A Designed Minibinder against Bacterial TnpV

A tyrosine stood out on one helix of the bacterial protein TnpV, offering a binder both an aromatic face to pack against and a hydroxyl for hydrogen bonding. Around it lay threonines, charged residues and a second tyrosine, with a tryptophan on another helix. A 91-residue helical minibinder was varied against this site. All structures and binding effects described here were computed predictions, not measurements.

Target sequence, possibly a single domain: MSMKPMELSYQEVQGIYHPQIQISREKSYDKKPLGKYGQMAINYLKEEHINRYNYLVTEGTLLPLMHQVNEEAWERMEKLQEQMLQKEPIQDPTNTYQTYRHREMIRTRAEEIILKEIIFKER

Starting binder: SKEEAIRKIEEKQDRIIEELSKVESLSDEDLDELLNNPNFAEAFALAMDLPDELDRIWSEYGVEYSEEIKKKARRVKELVERIREIFAARQ

Modelled complex:
Amino acid sequence: MSMKPMELSYQEVQGIYHPQIQISREKSYDKKPLGKYGQMAINYLKEEHINRYNYLVTEGTLLPLMHQVNEEAWERMEKLQEQMLQKEPIQDPTNTYQTYRHREMIRTRAEEIILKEIIFKER
Amino acid sequence: SKEEAIRKIEEKQDRIIEELSKVESLSDEDLDELLNNPNFAEAFALAMDLPDELDRIWSEYGVEYSEEIKKKARRVKELVERIREIFAARQ
């Protein structure tokens, strides 16, 4: 069973980030990128909650909110991975393959949680 | 701070490249020893986290990474991919 890495979030972040977001109230915010999780969150709202998306665009609060989502997601990711490593420590830290597989598993599990709890939510 | 975050990235890239590049000059016999070395294992783990760290700092500070950092990021990616291929071949 070959397990290829899931890199879809990188492409979606790059492909979804568009200049029309620059209609925000502050031009200085237009140059700050949303990041991987902020791009996922804005895409989710646009695809699954179009009325909410349009409301936030009209109010000029979309970008500030999506930046908050991105920051919250990274803070949660950090805490989850730390907690999971404490609960399931790496058994042999000299073993490169074991360390790699273990950390990748933890990152994947943590990301699945934050996608459900933070990213894929109607804001 | 932004300057501290950049300094930490540069230090981490240098450490990763120093350790992971060892895979390019070893015989198959010495490779087994390297893959069970704690410094190499730590460097590989850091390398696996680096893309997320770069994205987080980019989104937090709006950093335009220098050409040196970008070049080293490509180098780290190449080394990671090479090591993953080694693992696939040994399974």
């Amino acid at each position: 069973m070959s397990m290829k890495p899931m890199e879809l979030s990188y492409q979606e972040v790059q492909g979804i980030y568009h200049p029309q977001i620059q209609i925000s109230r502050e031009k200085s915010y237009d140059k700050k990128p949303l990041g991987k999780y902020g791009q996922m969150a804005i895409n989710y709202l646009k695809e699954e909650h179009i009325n909410r998306y349009n409301y936030l665009v009209t109010e000029g609060t979309l970008l500030p909110l999506m930046h908050q989502v991105n920051e919250e997601a990274w803070e949660r990711m950090e805490k989850l991975q730390e907690q999971m490593l404490q609960k399931e420590p790496i058994q042999d830290p000299t073993n490169t393959y074991q360390t790699y597989r273990h950390r990748e598993m933890i990152r994947t599990r943590a990301e699945e949680i934050i996608l459900k709890e933070i990213i894929f939510k109607e804001r | 701070s932004k300057e501290e975050a950049i300094r930490k990235i540069e230090e981490k890239q240098d450490r990763i490249i120093e350790e992971l590049s060892k895979v390019e000059s070893l015989s198959d016999e010495d490779l087994d020893e390297l893959l069970n070395n704690p410094n190499f294992a730590e460097a590989f783990a850091l390398a696996m986290d680096l893309p997320d760290e770069l994205d987080r700092i980019w989104s937090e500070y709006g950093v335009e990474y220098s050409e040196e950092i970008k070049k080293k990021a490509r180098r780290v990616k190449e080394l990671v991919e090479r090591i993953r291929e080694i693992f696939a071949a040994r399974q």

Each trial was compared with the parent sequence, meaning the best design up to that point. Mutated residues always belonged to the binder.

Trial 1. L35M, N37E and R56L altered both ends of the interface. Leu35 and Asn37 had made backbone hydrogen bonds to target Thr96 and Thr94, respectively, while Arg56 packed on target Trp74 and paired with target Glu78. Adding these mutations was predicted to make binding much weaker. No reliable complex emerged. Leucine could not have kept the salt bridge, though the other changes may also have contributed.

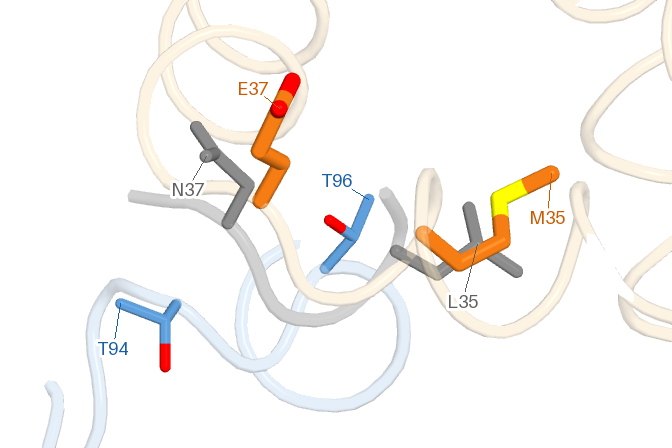
L35M and N37E beside target Thr94 and Thr96, with old side chains gray, new ones orange and target residues blue. The close-ups each come from a single predicted structure, whose polar contacts are dashed; the discussion ignores those that don't recur across predictions.

Trial 2. N36H, F44L and F87Y were combined. Asn36 had grazed target Thr94 and Asn95, and both phenylalanines had packed on target Thr96 and Tyr100, with Phe87 also reaching Tyr97. The expectation was that this set greatly weakened binding. The model found no convincing placement for the binder, perhaps because both rings over this patch had been altered together.

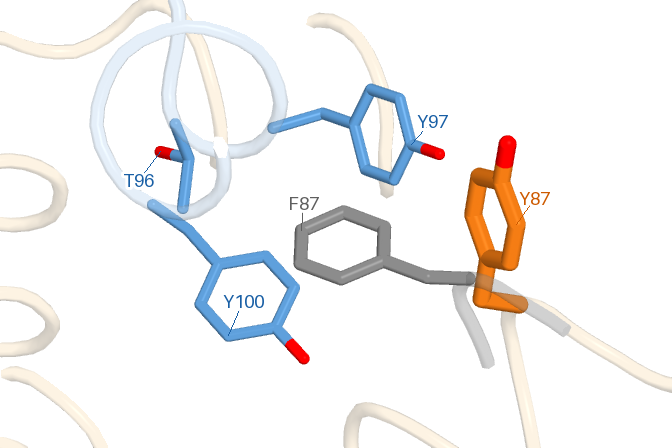
F87Y laid onto the earlier pose, with target Thr96, Tyr97 and Tyr100.

Trial 3. F40L and F87Q replaced Phe40, which rested on target Thr96, and Phe87, which spanned that threonine and the neighbouring tyrosines. Computed against the parent sequence, the outcome was strongly negative for binding. The docking was again uncertain. A polar glutamine was plausibly a poor partner for the tyrosine rings, but its effect was not separated from that of F40L.

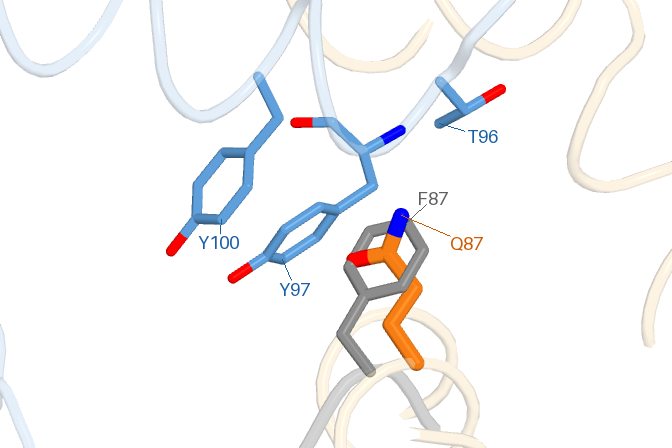
F87Q laid onto the earlier pose, with target Thr96, Tyr97 and Tyr100.

Trial 4. N36E and E60D changed peripheral residues, Asn36 near target Thr94 and Asn95, and Glu60 near target Lys32. The variant was predicted to bind far more loosely. Both new side chains remained marginal. Binder Arg84 gained packing on target Tyr100, while binder Asn37 lost its backbone bond to target Thr94. These small differences hardly explained so large a decline.

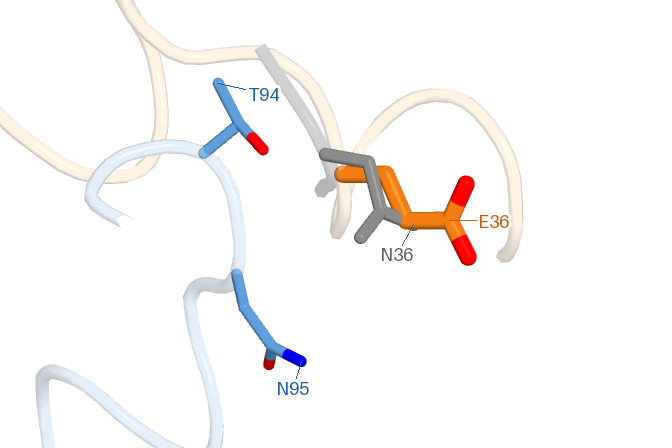
N36E near target Thr94 and Asn95.

Trial 5. A45E and D55E lengthened side chains on the third helix. Ala45 had packed on target Arg103, and Asp55 had lain against target Gly35 and Lys36, hydrogen bonding to the lysine backbone. Adding them was expected to make binding much weaker. No dependable pose was obtained, and either glutamate may have been too long for a close-fitting position.

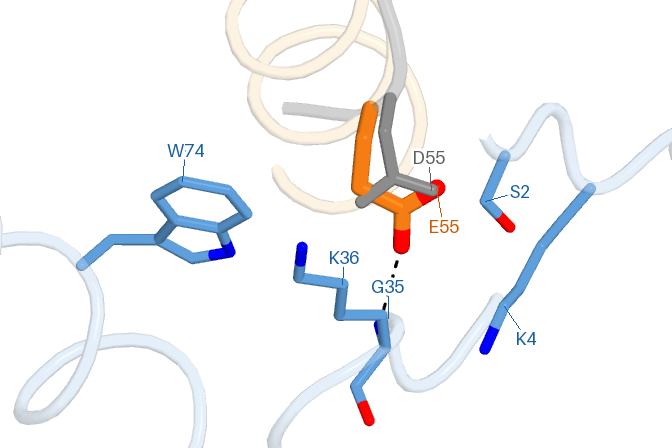
D55E with target Gly35, Lys36 and Trp74.

Trial 6. L34F accompanied F87Y. Leu34 had only brushed target Thr96, whereas Phe87 covered Thr96, Tyr97 and Tyr100. The prediction was that the pair sharply weakened binding. Phe34 made no lasting contact, and Tyr87 kept both target tyrosines while hydrogen bonding to Thr96. The binder moved, however, losing the backbone-to-backbone bonds of Leu35 and Asn37 and the packing of Phe44 on target Thr96. Accommodating the hydroxyl may have cost more than it returned.

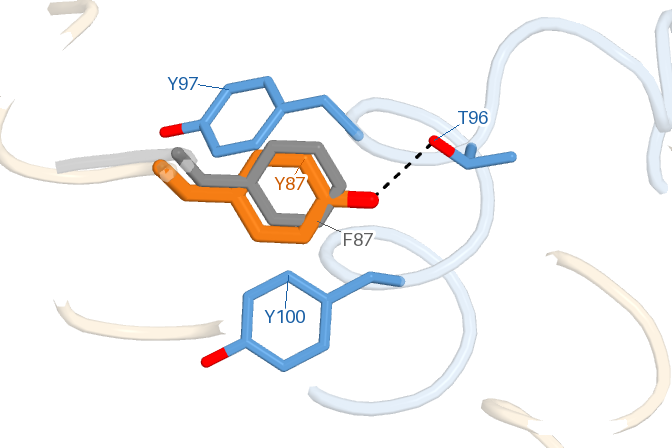
F87Y against target Thr96, Tyr97 and Tyr100.

Trial 7. L35R and F40D introduced charges where Leu35 and Phe40 had both packed on target Thr96. Relative to the parent sequence, the computed outcome was strongly unfavourable, and the binder could not be placed reliably. The threonine's methyl group probably suited nonpolar neighbours better than charges that prefer water.

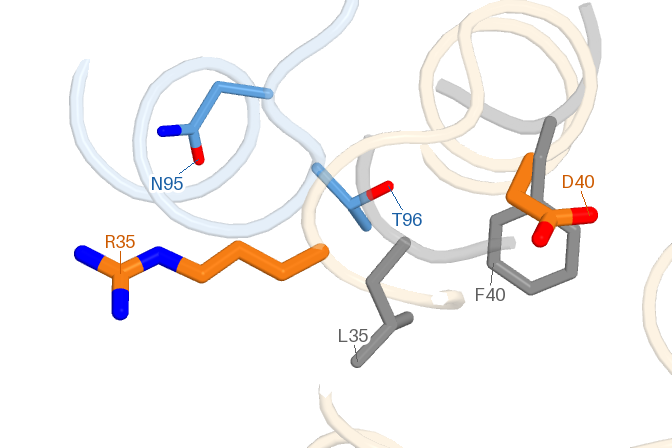
L35R and F40D near target Asn95 and Thr96.

Trial 8. P38Y and F44Y replaced Pro38, which touched target Thr94, and Phe44, which lay on target Thr96 and Tyr100. This variant was predicted to bind about as well as the parent sequence. Tyr38 packed on target Pro93 and Tyr44 retained the phenylalanine's partners, although binder Phe87 lost target Tyr100. The exchanges seemed roughly to balance, and neither was kept.

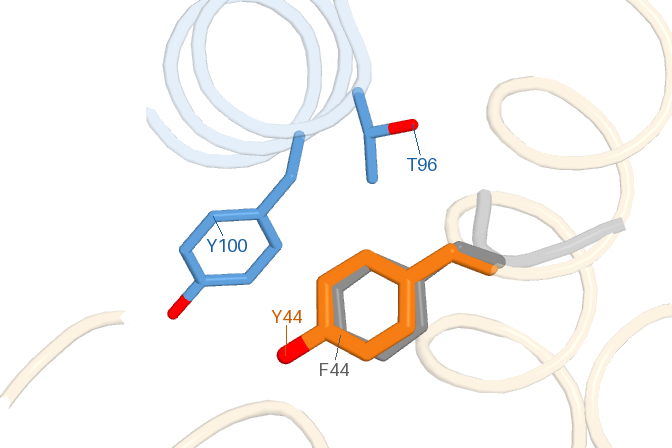
F44Y with target Thr96 and Tyr100, the old binder laid onto the new pose.

Trial 9. E60K reversed a charge that skimmed target Lys32, and A88E replaced a fourth-helix alanine with no steady target contact. Adding them was predicted to make binding tighter. Lys60 stayed marginal and Glu88 found no stable partner, but binder Asp49 formed a salt bridge with target Arg107. The benefit was presumably indirect, as the mutated residues' contacts did not explain it. Both mutations entered the parent sequence.

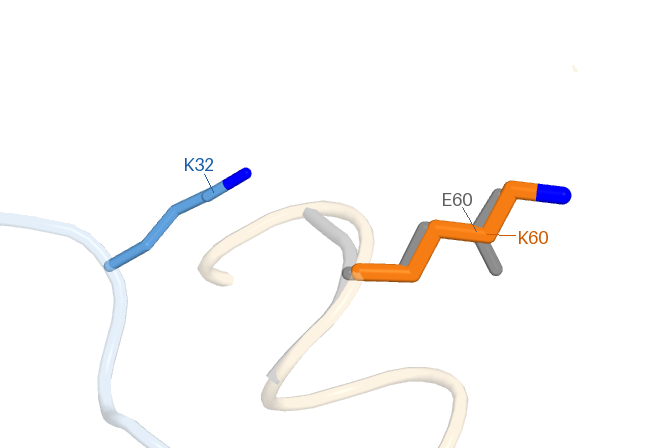
E60K near target Lys32.

Trial 10. N36H and F44L returned, now with M48Q. Asn36 had bordered target Thr94 and Asn95, Phe44 had covered target Thr96 and Tyr100, and Met48 had packed on Tyr100 while its backbone bonded to target Arg107. The expectation was that the combination strengthened binding. In a shifted pose, His36 stayed peripheral, Leu44 kept target Tyr100, and Gln48 packed on target Tyr100 and Arg103 while hydrogen bonding to the tyrosine's backbone. Binder Asp55 and Arg84 gained packing on target Trp74 and Tyr100, respectively, apparently helping to offset lost backbone-to-backbone bonds at target Thr94 and Thr96. All three mutations were carried forward. Their different fate in trial 2 suggested that the accompanying residues mattered.

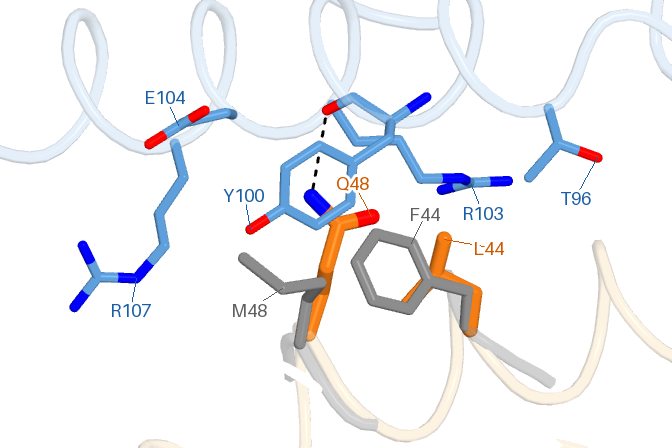
M48Q and F44L with target Thr96, Tyr100, Arg103 and Arg107.

Trial 11. F40Y added a hydroxyl to the ring on target Thr96, and R56A truncated the arginine that engaged target Trp74 and Glu78. Computed against the parent sequence, the result was strongly negative for binding. Tyr40 retained its packing, but Ala56 held nothing, and the binder shifted so that its Trp58 met target Tyr10. Loss of the arginine's packing and salt bridge was the likelier cause.

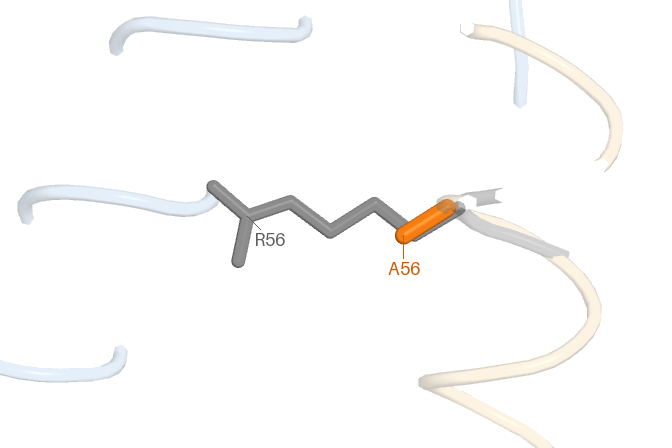
R56A, with the old binder laid onto the new pose and no target residue close enough to draw.

Trial 12. R84M and F87L lay on the fourth helix. Arg84 had packed on and hydrogen bonded to target Tyr100 and paired with target Glu104, while Phe87 contacted target Thr96, Tyr97 and Tyr100. The variant was predicted to bind more tightly. After a shift in pose, Met84 spanned both tyrosines and Leu87 rested on Tyr97. Binder Phe40 left target Thr96, but binder Glu88 now packed on target Tyr97 and formed a salt bridge with Arg101. Flexible nonpolar side chains may have let this helix settle against the rings. The variant became the parent sequence.

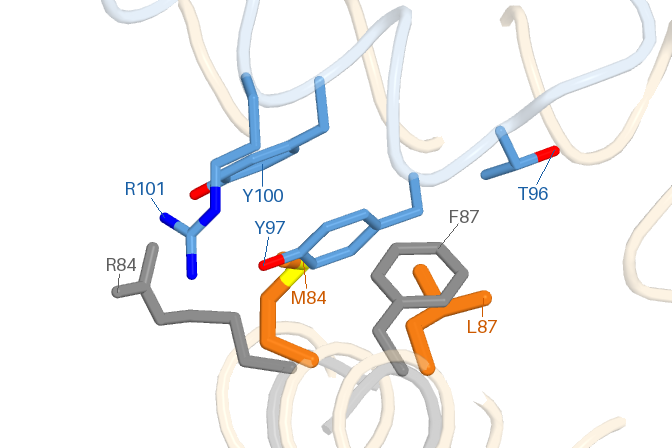
R84M and F87L with target Tyr97, Tyr100 and Arg101, the old binder laid onto the new pose.

Trial 13. L54W, M84E and Q91L were combined. Leu54 had no stable target contact, Met84 lay across target Tyr97 and Tyr100, and Gln91 touched Tyr97. Adding these was expected to make binding weaker. Trp54 merely grazed target Met6, Ser9 and Tyr10, and Leu91 kept Tyr97. Glu84 bonded to and packed on Tyr100 alone. As the pose moved, binder Val80 lost target Tyr100 and binder Glu88 lost target Tyr97 and Arg101, suggesting that a charge at 84 seated the helix less well.

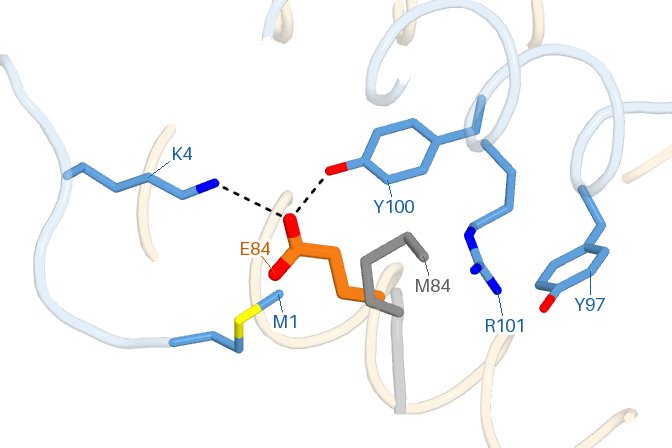
M84E with target Tyr97, Tyr100 and Arg101.

Trial 14. L44I and Q48E changed residues that packed on target Tyr100, Gln48 also bonding to its backbone. The prediction was that they greatly weakened binding. Ile44 added target Thr96, and Glu48 and binder Asp49 formed salt bridges with target Arg107. Yet the pose shifted, and binder Val80, Met84 and Glu88 lost target Tyr100, Tyr97 and Arg101, respectively. The bond to the Tyr100 backbone also vanished, plausibly because glutamate lacks glutamine's amide donor. The new charge pairs apparently did not compensate.

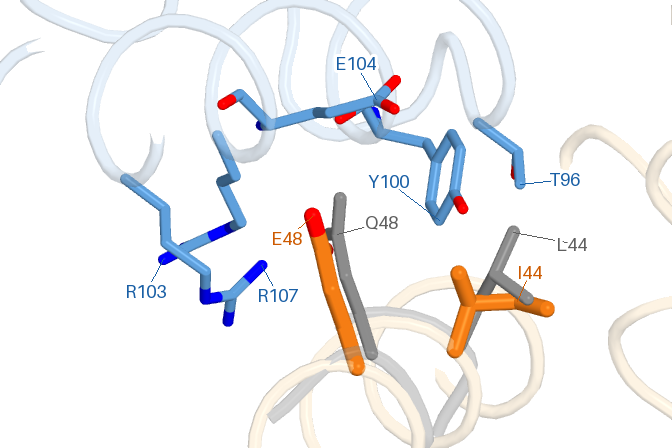
Q48E and L44I with target Thr96, Tyr100, Glu104 and Arg107.

Trial 15. A41Y, W58Y and E88L affected separate patches. Ala41 had skimmed target Thr96, Trp58 had covered target Gly15, Pro33 and Gly35, and Glu88 had engaged target Tyr97 and Arg101. The computed outcome was far poorer for binding. Tyr41 reached target Pro93 and Thr94, but Tyr58 kept only Pro33, Leu88 only Tyr97, and binder Met84 lost Tyr97. The smaller ring and the missing salt bridge were both plausible causes.

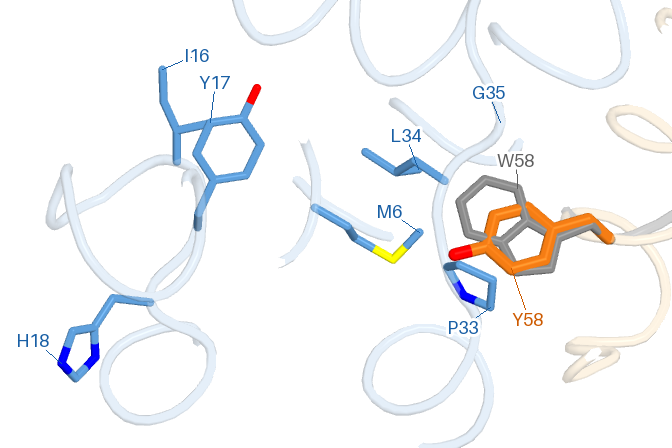
W58Y with target Ile16, Pro33 and Gly35.

Trial 16. K77M and E78R replaced fourth-helix residues without steady target contacts, and Q91M replaced the glutamine on target Tyr97. The variant was predicted to bind much like the parent sequence. The pose shifted, with Met77 reaching target Met3 and Pro5, Arg78 remaining free and Met91 keeping Tyr97. Packing near the target's N-terminus seemed to add little, and the parent sequence was retained.

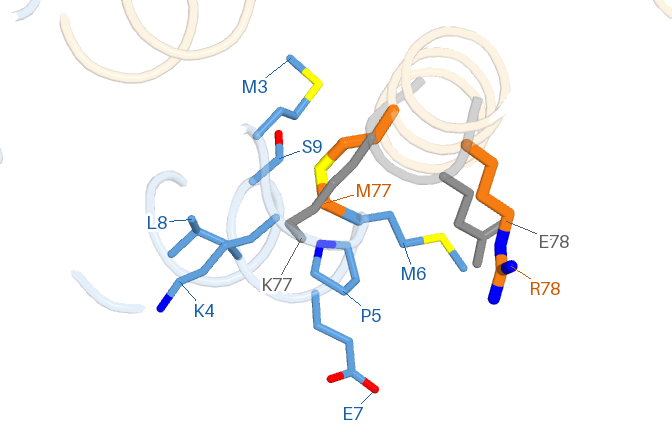
K77M and E78R near target Met3, Lys4 and Pro5.

Trial 17. R56N, W58D and Y65I replaced the arginine on target Trp74 and Glu78, the tryptophan on target Gly15, Pro33 and Gly35, and a loop tyrosine away from the interface. Adding them was predicted to make binding much weaker. Asn56 kept only Trp74, Asp58 kept only Pro33, and Ile65 stayed clear. The binder moved, and its Asp55 stopped packing on target Lys36. The short replacements probably could neither reach target Glu78 nor cover the glycines.

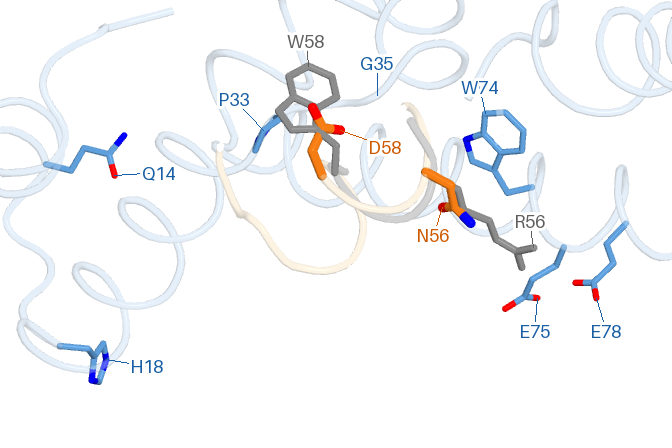
W58D and R56N with target Pro33, Gly35, Trp74 and Glu78.

Trial 18. A45S, E78Y and Q91M altered the alanine on target Arg103, a glutamate without steady contact, and the glutamine on target Tyr97. The expectation was that binding remained essentially unchanged. Despite a shift, Ser45 kept Arg103 and added a backbone hydrogen bond to it, Tyr78 found no partner, and Met91 stayed on Tyr97. Serine was presumably small enough to fit, but the set was not adopted.

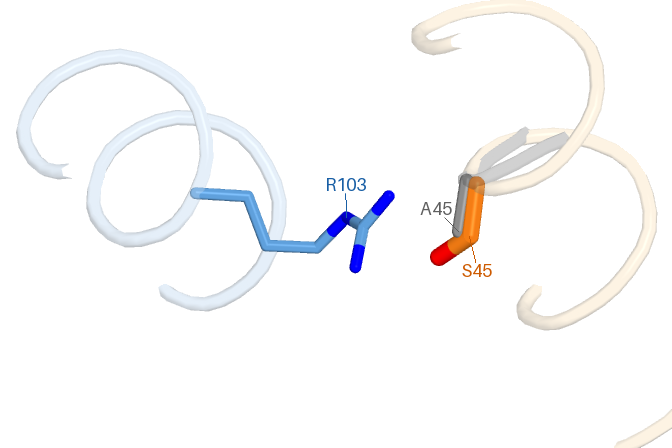
A45S beside target Arg103.

Trial 19. L87K and E88L replaced neighbours that packed on target Tyr97, Glu88 also pairing with target Arg101. Computed against the parent sequence, the outcome was strongly negative for binding. In the altered pose Lys87 still lay on Tyr97, while Leu88 scarcely reached it. Losing the salt bridge and placing a positive charge near target Arg101 may both have contributed.

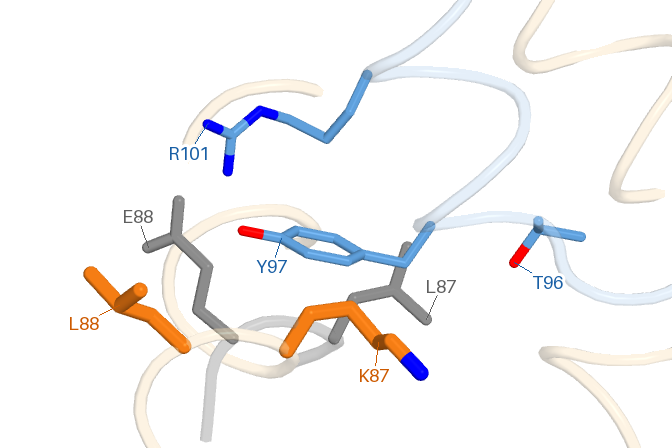
L87K and E88L with target Thr96, Tyr97 and Arg101.

The best design was that of trial 12, carrying N36H, F44L, M48Q, E60K, R84M, F87L and A88E. It had a confidently modelled interface and was predicted to bind far better than the starting design.

Final binder: SKEEAIRKIEEKQDRIIEELSKVESLSDEDLDELLHNPNFAEALALAQDLPDELDRIWSKYGVEYSEEIKKKARRVKELVERIMEILEARQ

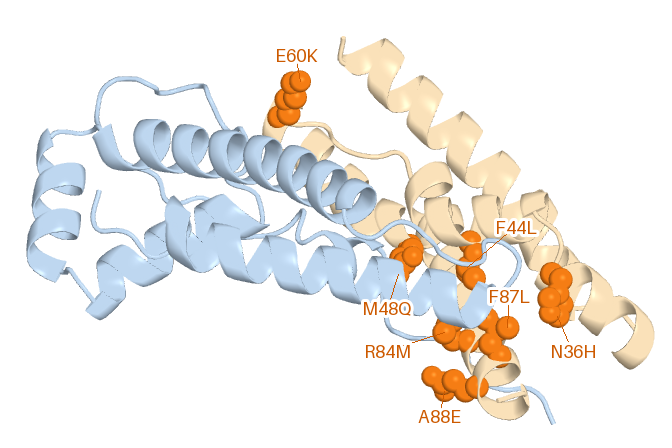
The final complex, with the target pale blue, the binder pale orange and side chains that differ from the start as orange spheres.

Because mutations were always combined, preferences at single positions remained inferences. The predictions favoured covering target Tyr97 and Tyr100 with aliphatic side chains, supplied by binder Leu44, Val80, Met84 and Leu87. They also favoured a neutral amide at binder position 48 to bond to the Tyr100 backbone, an acid at 88 for target Arg101, and a small residue at 45 against target Arg103.

Across the rest of the site, the favoured design kept binder Asp52 between target Lys36 and Arg107, Asp55 against the Lys36 backbone, Arg56 on target Trp74 and Glu78, and Ser59 bonded to target Asn70. The broad ring of binder Trp58 covered target Pro33 and the nearby glycines. The predictions disfavoured sets that shortened binder residue 56 or 58, removed the acid at 88, placed charges at 35 and 40, put glutamate at 48 or 84, or gave 87 a polar or charged group. New contacts were generally of little predicted value when they displaced the fourth helix from the target's tyrosines.